# Tuning an antibody Fv against TusB

The target is the sulfur relay protein TusB from Shewanella.

Target sequence: MILHHFQTSLCSDNAFTAALPLIANEDYLLLSSDALYGLLNPTVQSKLVGYAVYVLAQDCEALGLTEKLSDYTALDYAGFVQLTLKSDKVITW

Starting heavy and light chains, each numbered sequentially: VH: EVQLVESGGGLVKPGGSLKLSCAASGFKPKAPYESWVRQSPEKRLEWVATIQRANDKRYYPDSVKGRFTISRDNAKNTLYLQMSSLRSDDTAIYYCTRSTDSIFTFLYWGQGTILTVSS VL: DIVVTQSPKFMSTSAGDRVSITCKARQDVRVLLNWYQQKPGQSPKLLIYRASNRNTGVPDRFTGSGSGTDFTLTISSVQSEDVADYFCQQDRTNSYTFGAGTKLELK

Backbone model:
């Protein structure tokens, strides 16, 4: 079980497209920073259906996205730590 | 103040079915994990179902897999456990539990509802 | 499933004593081990999460320690209200498992 951490734009970076085939059903996805804007894009939304997608609450708040992303499960820093501890390894894309 | 209240327990014959409910009040609507944990007459604790909110995935131990189904109604903030093909070793107190966004384990517990499976 | 084995099964002690309960996991669970207290007639309550973090309202006399496979719950000075069953539980995987429990009694 792997935690996939995205911090950069999902639309302008090939990392997201390259990562998708490598993400298993049981893996976790955590979006922070500029990656959060990608969740507003319907194409990105459709590609993420069925994955366990988490958003970092502090980054959502800092970017003014808390309400727009309220359908996603938000974690604080302690929750991020726990998600990391449950994972065998972390891949940052 | 937060509260979880289970209901729907009772006496059921082997092979029977029953649906448990857990009403949540005072909680934010979204917890990462919501679960059912049972306690046998011998006081053994056993986890029996979890729903992971992020992707709506459901997890079960082998002892109940295929017989129990966890579900939720977001509008009512209510968690359910549908049980079928009940056996005498399913006799237990059933607790509803809920996590937070920083404590993923069984943080909040209801008072429990009793299921007895007997001839 | 990751089996967790708890010892002792029973503990009879005097008020003011220091007691320890151990929990051993068959596989590495890092720090993802929790402790619960269940007083007679009550639901279980989370006591310690992630090996060593006290839940809100838990007295300082309760201390969790360990990592990997070996974990300890210590009560530094047992009080009468500490008479309870104690359970460890791992959440390293999404197939959670509990120890068999330890019953703490006062003499």
């Amino acid at each position: 079980m792997i935690l996939h951490h995205f911090q950069t734009s999902l639309c302008s970076d090939n990392a997201f497209t390259a990562a998708l085939p490598l993400i298993a059903n049981e893996d976790y996805l955590l979006l922070s920073s500029d990656a959060l804007y990608g969740l507003l894009n319907p194409t990105v939304q459709s590609k993420l259906v069925g994955y366990a997608v988490y958003v970092l609450a502090q980054d959502c708040e800092a970017l003014g996205l808390t309400e727009k992303l309220s359908d996603y499960t938000a974690l604080d820093y302690a929750g991020f730590v726990q998600l990391t501890l449950k994972s065998d390894k972390v891949i940052t894309w | 103040e937060v509260q979880l209240v289970e209901s729907g327990g009772g006496l059921v014959k082997p092979g029977g079915s029953l649906k448990l409910s857990c009403a949540a009040s005072g909680f934010k609507p979204k917890a990462p994990y919501e679960s059912w944990v049972r306690q046998s007459p011998e006081k053994r604790l056993e986890w029996v179902a979890t729903i992971q909110r992020a992707n709506d995935k459901r997890y079960y131990p082998d002892s109940v897999k295929g017989r129990f189904t966890i579900s939720r109604d977001n509008a009512k903030n209510t968690l359910y456990l549908q049980m079928s093909s009940l056996r005498s070793d399913d006799t237990a107190i059933y607790y509803c539990t809920r996590s937070t966004d920083s404590i993923f384990t069984f943080l909040y517990w209801g008072q429990g509802t009793i299921l007895t499976v007997s001839s | 499933d990751i089996v967790v084995t708890q010892s002792p099964k029973f503990m009879s002690t005097s008020a003011g004593d220091r007691v320890s309960i151990t929990c051993k996991a068959r596989q590495d669970v890092r720090v993802l081990l929790n402790w619960y207290q269940q007083k007679p007639g009550q639901s279980p309550k989370l006591l310690i999460y992630r090996a060593s973090n006290r839940n809100t309202g838990v007295p300082d006399r309760f201390t969790g320690s360990g990592s990997g496979t070996d974990f300890t719950l210590t009560i530094s000075s047992v009080q009468s209200e500490d008479v309870a069953d104690y359970f460890c539980q791992q959440d390293r995987t999404n197939s959670y498992t509990f120890g068999a429990g330890t019953k703490l009694e006062l003499k």

All structures and binding effects here were inferred by computation, not observed experimentally.

## Trial 1

Bearing light p.Thr93Gln + p.Tyr96Asn, the binder was predicted to bind much less strongly. Both original CDR-L3 residues only grazed target Lys86. The variant yielded no reliable pose, so contacts could not explain the loss. The starting design remained the parent sequence.

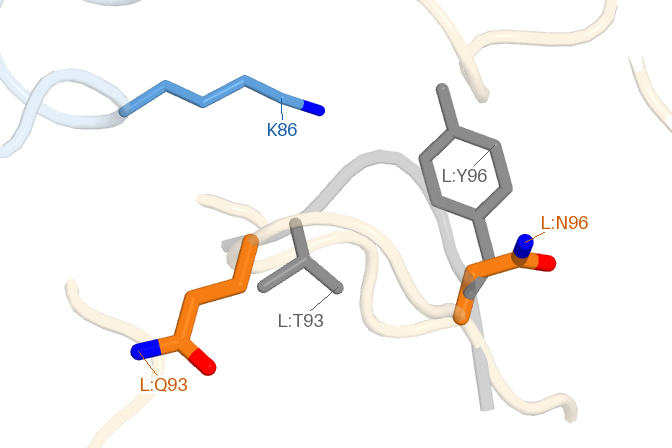
Light p.Thr93Gln + p.Tyr96Asn near target Lys86, with old side chains gray, new ones orange and target residues blue. Each close-up shows one of several predicted models, with close polar atoms joined by dashes; a bond that most other predictions lack is treated as absent in the text.

## Trial 2

Adding heavy p.Gln52Glu + p.Asp101Val made modelled binding tighter. Both positions had made only glancing contact. Now Glu52 (CDR-H2) hydrogen-bonded and packed with target Tyr28, while Val101 (CDR-H3) lay against target Ala74 and Leu75, a nonpolar patch suited to it. Heavy Tyr33 and Ser102 gained hydrogen bonds to target Tyr28 and Asp76, respectively. Neither substitution could be credited alone, and both entered the parent sequence.

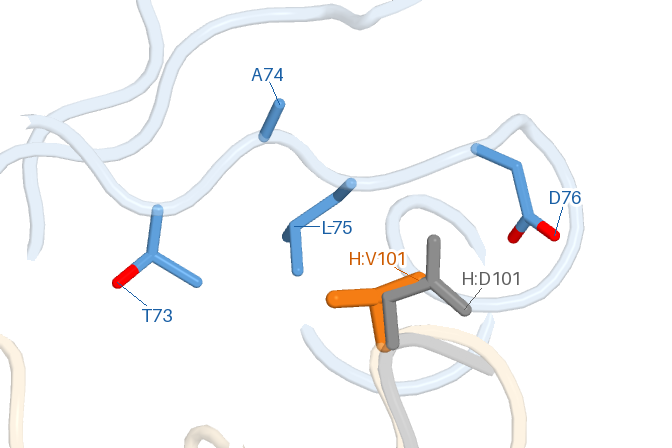
Heavy p.Asp101Val beside target Thr73, Ala74, Leu75 and Asp76.

## Trial 3

For heavy p.Tyr33Leu + light p.Leu32Gln, the predicted binding outlook was strongly negative. Heavy position 33 (CDR-H1) lost its hydrogen bond to target Tyr28. Light position 32 (CDR-L1) still touched target Lys86 but left Leu85, plausibly because a polar amide covers a leucine poorly. The pair was discarded.

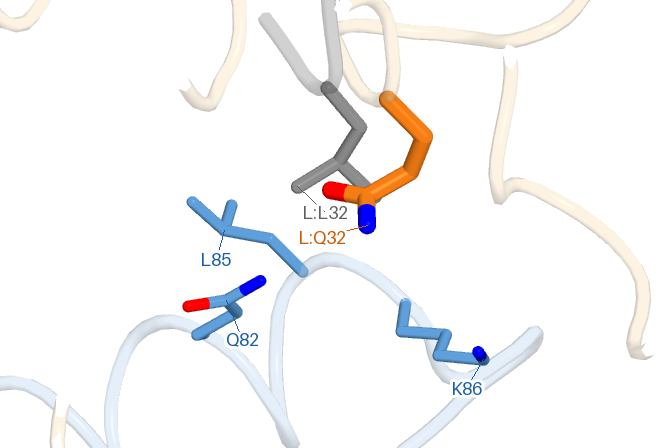
Light p.Leu32Gln with target Gln82, Leu85 and Lys86.

## Trial 4

Predicted engagement of the target by the heavy p.Lys57Val + p.Phe104Tyr variant waned sharply, and it was dropped. Valine in CDR-H2 could not replace lysine's hydrogen bond to the target Asn25 backbone. In CDR-H3, Tyr104 kept phenylalanine's contacts with target Leu75, Gly79 and Gln82 but lost Leu83; its hydroxyl may have suited this largely nonpolar surface badly.

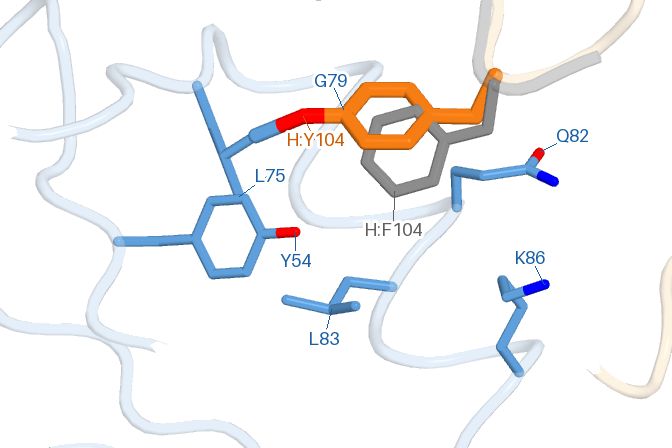
Heavy p.Phe104Tyr among target Leu75, Gly79, Gln82 and Leu83.

## Trial 5

Bearing heavy p.Tyr33Phe + heavy p.Val101Glu + light p.Arg30Lys, the binder was expected to bind more strongly. Phe33 gave up the hydrogen bond to target Tyr28, while light Lys30 (CDR-L1) preserved arginine's bonds to the target Leu85 and Ser87 backbone. Glu101 packed against target Leu75 and Asp76 and formed a backbone-to-backbone hydrogen bond with Gly79, despite the like charge of Asp76. The contacts did not clearly explain the gain. All three joined the parent sequence.

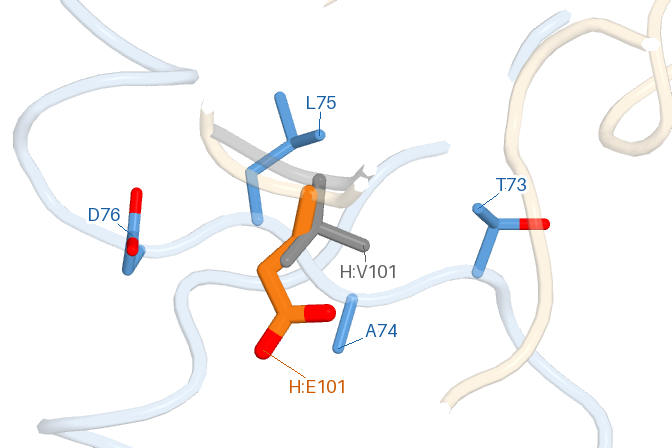
Heavy p.Val101Glu beside target Ala74, Leu75 and Asp76.

## Trial 6

Adding heavy p.Ala54Tyr + heavy p.Ser102Lys + light p.Leu32Glu made predicted binding far weaker, and none was kept. Previously, heavy Ala54 (CDR-H2) had nestled against target Ala52 and Tyr54, Ser102 (CDR-H3) had bonded to target Asp76, and light Leu32 had covered target Leu85 and Lys86. With no trustworthy new pose, crowding or a misplaced charge remained only guesses.

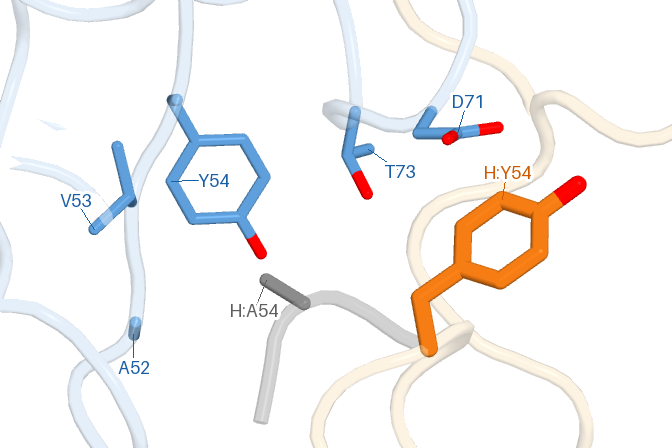
Heavy p.Ala54Tyr, laid onto the earlier design's pose, near target Ala52, Val53 and Tyr54.

## Trial 7

For heavy p.Lys57Arg, the computed binding outlook was roughly neutral. Arginine, another long, positive donor, kept the hydrogen bond to the target Asn25 backbone and added packing there. Heavy Lys30 also gained a salt bridge with target Asp71, without net benefit. The parent sequence kept Lys57.

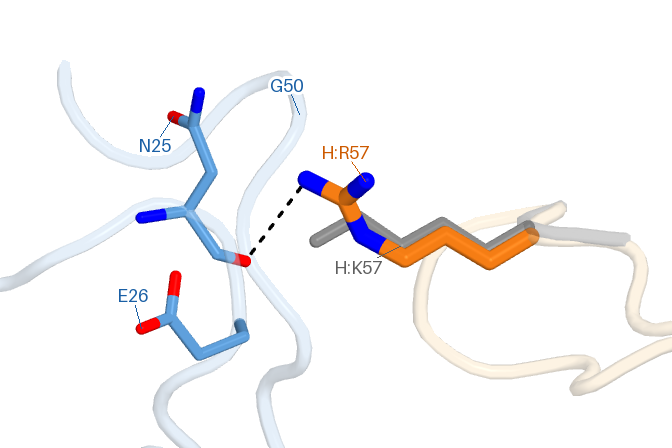
Heavy p.Lys57Arg near target Asn25, Glu26 and Gly50.

## Trial 8

Modelled engagement by the light p.Arg50Tyr variant persisted essentially unchanged. Arginine in CDR-L2 had rested on target Gln82, and the ring reached Leu85 as well. The backbones of heavy Ser102 and Phe104 gained hydrogen bonds to Gln82, but light Asn94 lost its bonds to target Tyr28 and Lys86. These shifts may have cancelled out, and Arg50 stayed.

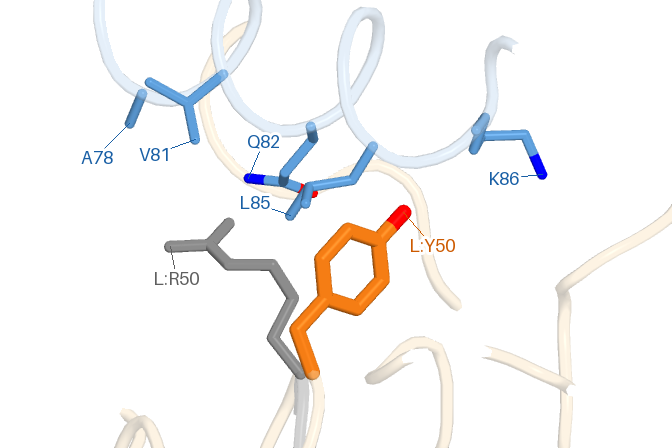
Light p.Arg50Tyr with target Gln82, Leu85 and Lys86.

## Trial 9

Bearing heavy p.Phe33Val, the binder was predicted to bind about as strongly as before. Phenylalanine had merely brushed target Tyr28 and Tyr54, and valine made no lasting contact. Although some other contacts slipped, the ring appeared dispensable, suggesting that light p.Leu32Gln was the costlier substitution in trial 3. The parent sequence was unchanged.

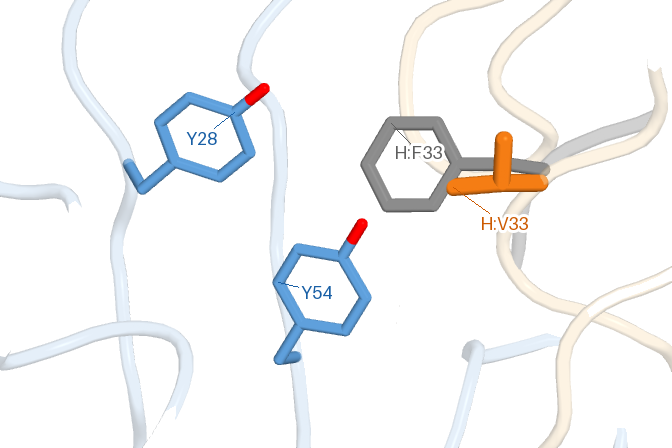
Heavy p.Phe33Val opposite target Tyr28 and Tyr54.

## Trial 10

Adding heavy p.Ser102Asn made computed binding weaker. Asparagine retained serine's hydrogen bond to target Asp76 and added packing against Asp76 and Ala78. The contacts therefore did not explain the decline, though a larger polar group may have been costlier to bury. Serine was retained.

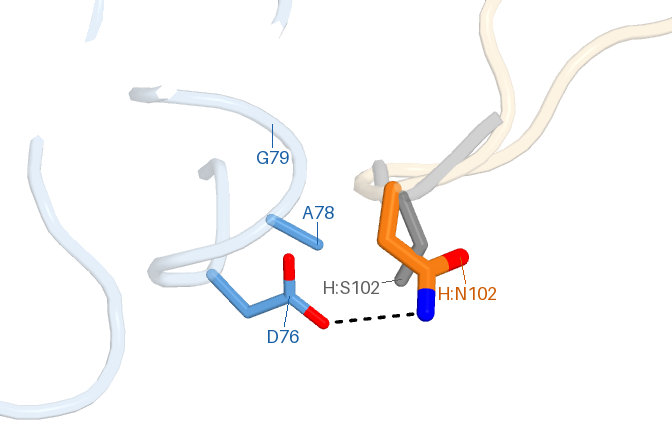
Heavy p.Ser102Asn near target Asp76, Ala78 and Gly79.

## Trial 11

For heavy p.Lys57Arg + light p.Asp91Thr, the predicted binding outlook was negative. This time Arg57 leaned on target Glu26 instead of bonding to Asn25. Light position 91 (CDR-L3) kept its backbone hydrogen bond to target Lys86, but light Val31 lost contact with target Leu85. Since Arg57 alone had been neutral, threonine or the pairing was probably responsible. Neither was adopted.

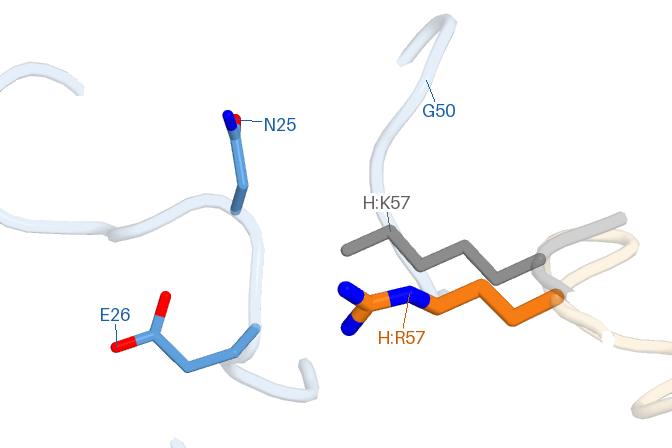
Heavy p.Lys57Arg with target Asn25, Glu26 and Gly50.

## Trial 12

Predicted engagement by the heavy p.Phe33Val + p.Ala54Tyr + p.Ser102Tyr variant fell steeply, and it was set aside. Val33 again lacked steady contact. The new ring at heavy position 54 met target Tyr72 instead of Ala52 and Tyr54, while Tyr102 lost the bond to target Asp76 and only skimmed Gln82. With Val33 tolerated alone, the bulky tyrosines were the likelier cause.

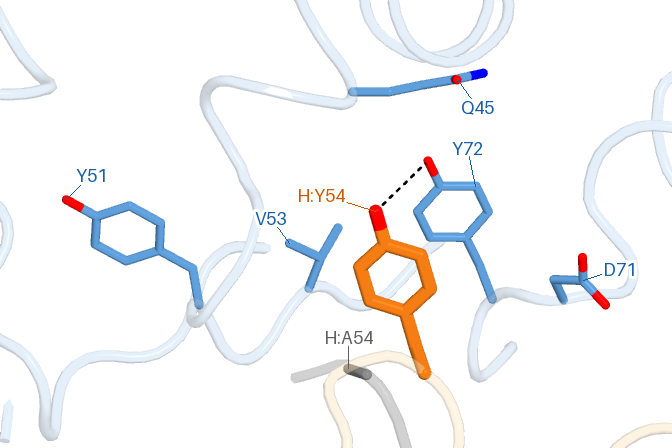
Heavy p.Ala54Tyr, with the old binder laid onto the new pose, near target Tyr51, Asp71 and Tyr72.

## Trial 13

Bearing heavy p.Ala54Val + light p.Asp91Glu + light p.Asn94Gly, the binder was expected to bind far less strongly. Val54 extended alanine's packing to target Tyr28 and Thr73, and Glu91 added a hydrogen bond to target Gln82. However, Gly94 (CDR-L3) forfeited asparagine's bonds to target Tyr28 and Lys86 and may have loosened the loop. The blame could not be divided, and the parent sequence stood.

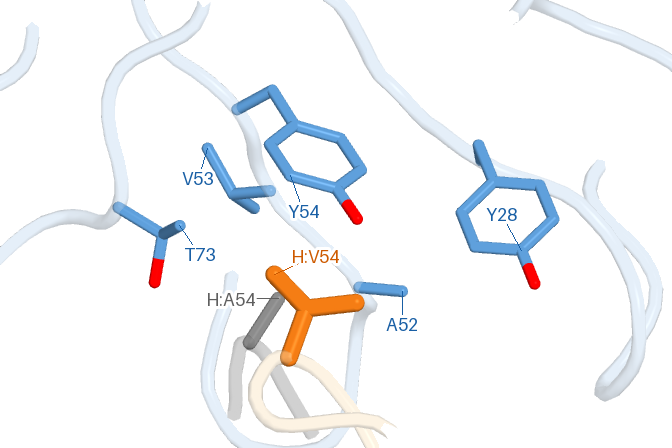
Heavy p.Ala54Val among target Tyr28, Ala52, Tyr54 and Thr73.

## Trial 14

Adding heavy p.Arg53Thr + heavy p.Glu101Ile + light p.Lys30Arg weakened modelled binding. Heavy position 53 (CDR-H2) still grazed target Thr73, and light position 30 kept its bonds to the target backbone. Ile101 added packing with target Ala74 and moved its backbone bond from Gly79 to Asp76, while heavy Lys30 lost its bond to target Ser70. Removing the like charge near Asp76 was thus no guarantee of improvement. The set was rejected.

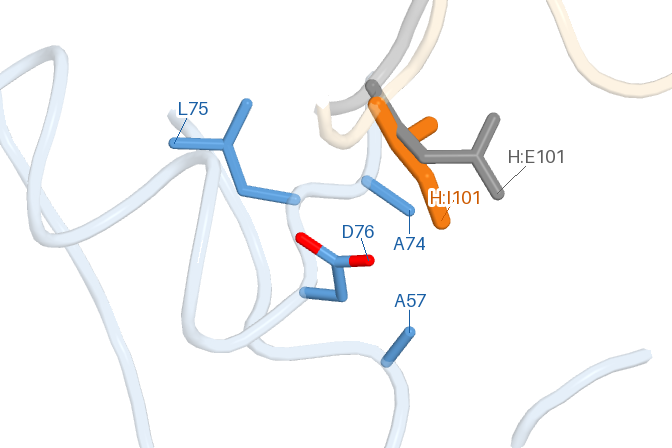
Heavy p.Glu101Ile beside target Ala74, Leu75 and Asp76.

## Trial 15

For heavy p.Lys30Ile + heavy p.Glu52Gln + light p.Asp91Asn, the computed binding outlook was negative. Ile30 (CDR-H1) traded the hydrogen bond to the target Ser70 backbone for packing against Asp71. Gln52 still bonded to target Tyr54 but lost Tyr28, perhaps because an amide accepts phenolic hydrogen bonds less well than a carboxylate. Asn91 kept its backbone bond to target Lys86. None was carried forward.

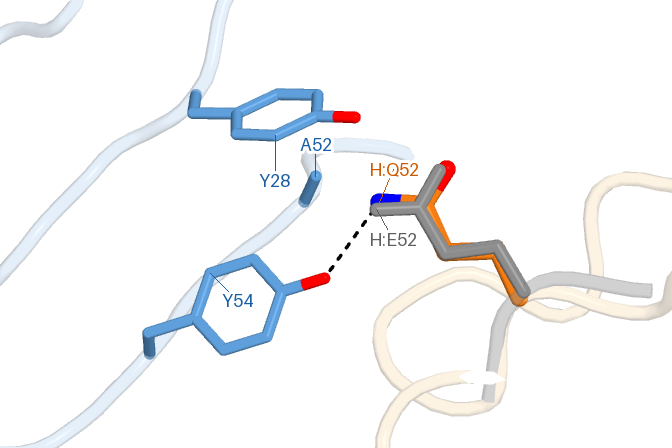
Heavy p.Glu52Gln near target Tyr28, Ala52 and Tyr54.

## Trial 16

Predicted engagement by the heavy p.Tyr59Phe + light p.Lys30Asn + light p.Asn94Pro variant dropped markedly, leaving the parent sequence in place. Heavy position 59 (CDR-H2) lost its faint contact with target Tyr28. Asn30, probably too short, no longer bonded to the target Leu85 and Ser87 backbone, and Pro94 could not reproduce asparagine's bonds to target Tyr28 and Lys86.

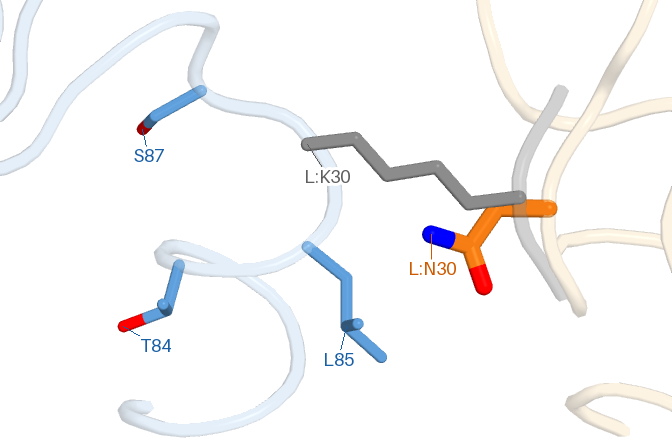
Light p.Lys30Asn with target Thr84, Leu85 and Ser87.

## Trial 17

Bearing heavy p.Asn55Gly, the binder was predicted to bind more strongly. Asparagine had packed against target Ala52, whereas glycine only brushed Gly50, Tyr51 and Ala52. Its neighbors made the gains: heavy Arg53 hydrogen-bonded to the target Asp71 backbone, and Lys57 to that of Gly50. Glycine's small size and flexibility may have let CDR-H2 settle better. It entered the parent sequence.

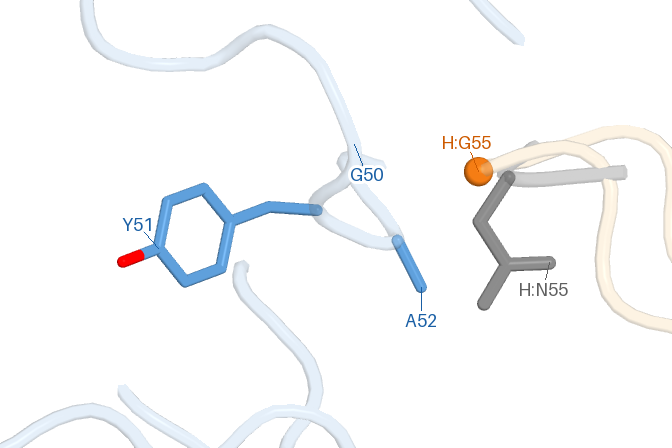
Heavy p.Asn55Gly beside target Gly50, Tyr51 and Ala52.

## The resulting design

The best design carried heavy p.Tyr33Phe + p.Gln52Glu + p.Asn55Gly + p.Asp101Glu and light p.Arg30Lys. It was predicted to bind far better than the starting design, with a confidently modelled interface.

Final sequences: VH: EVQLVESGGGLVKPGGSLKLSCAASGFKPKAPFESWVRQSPEKRLEWVATIERAGDKRYYPDSVKGRFTISRDNAKNTLYLQMSSLRSDDTAIYYCTRSTESIFTFLYWGQGTILTVSS VL: DIVVTQSPKFMSTSAGDRVSITCKARQDVKVLLNWYQQKPGQSPKLLIYRASNRNTGVPDRFTGSGSGTDFTLTISSVQSEDVADYFCQQDRTNSYTFGAGTKLELK

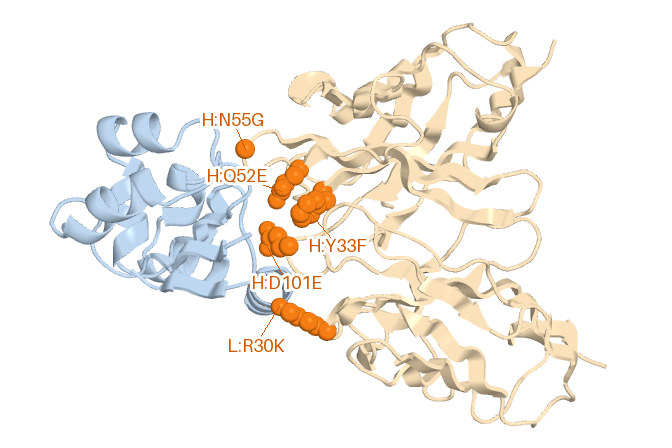
The final complex, with the target pale blue, the binder pale orange and side chains differing from the start as orange spheres.

## What TusB wants from a binder

The predictions favored nonpolar cover for the target's helix and adjoining Leu75: heavy Phe104 against Leu75, Gly79, Gln82 and Leu83, and light Val31 and Leu32 against Leu85. They also favored long, positive side chains reaching the target backbone, from heavy Lys30, Arg53 and Lys57 and light Lys30. Polar partners completed the interface: heavy Glu52 for target Tyr28 and Tyr54, light Asn94 for target Tyr28 and Lys86, and light Arg92 for target Asp88. Small residues were preferred at heavy positions 54, 55 and 102.

The predictions disfavored enlarging heavy Ala54 or Ser102, making light Leu32 polar, shortening light Lys30, and replacing light Asp91 or Asn94. Most of these warnings came from combined substitutions; only the cost of heavy p.Ser102Asn and the benefit of heavy p.Asn55Gly were isolated. Together, those two suggested that fitting the surface mattered more than adding contact at the substituted residue.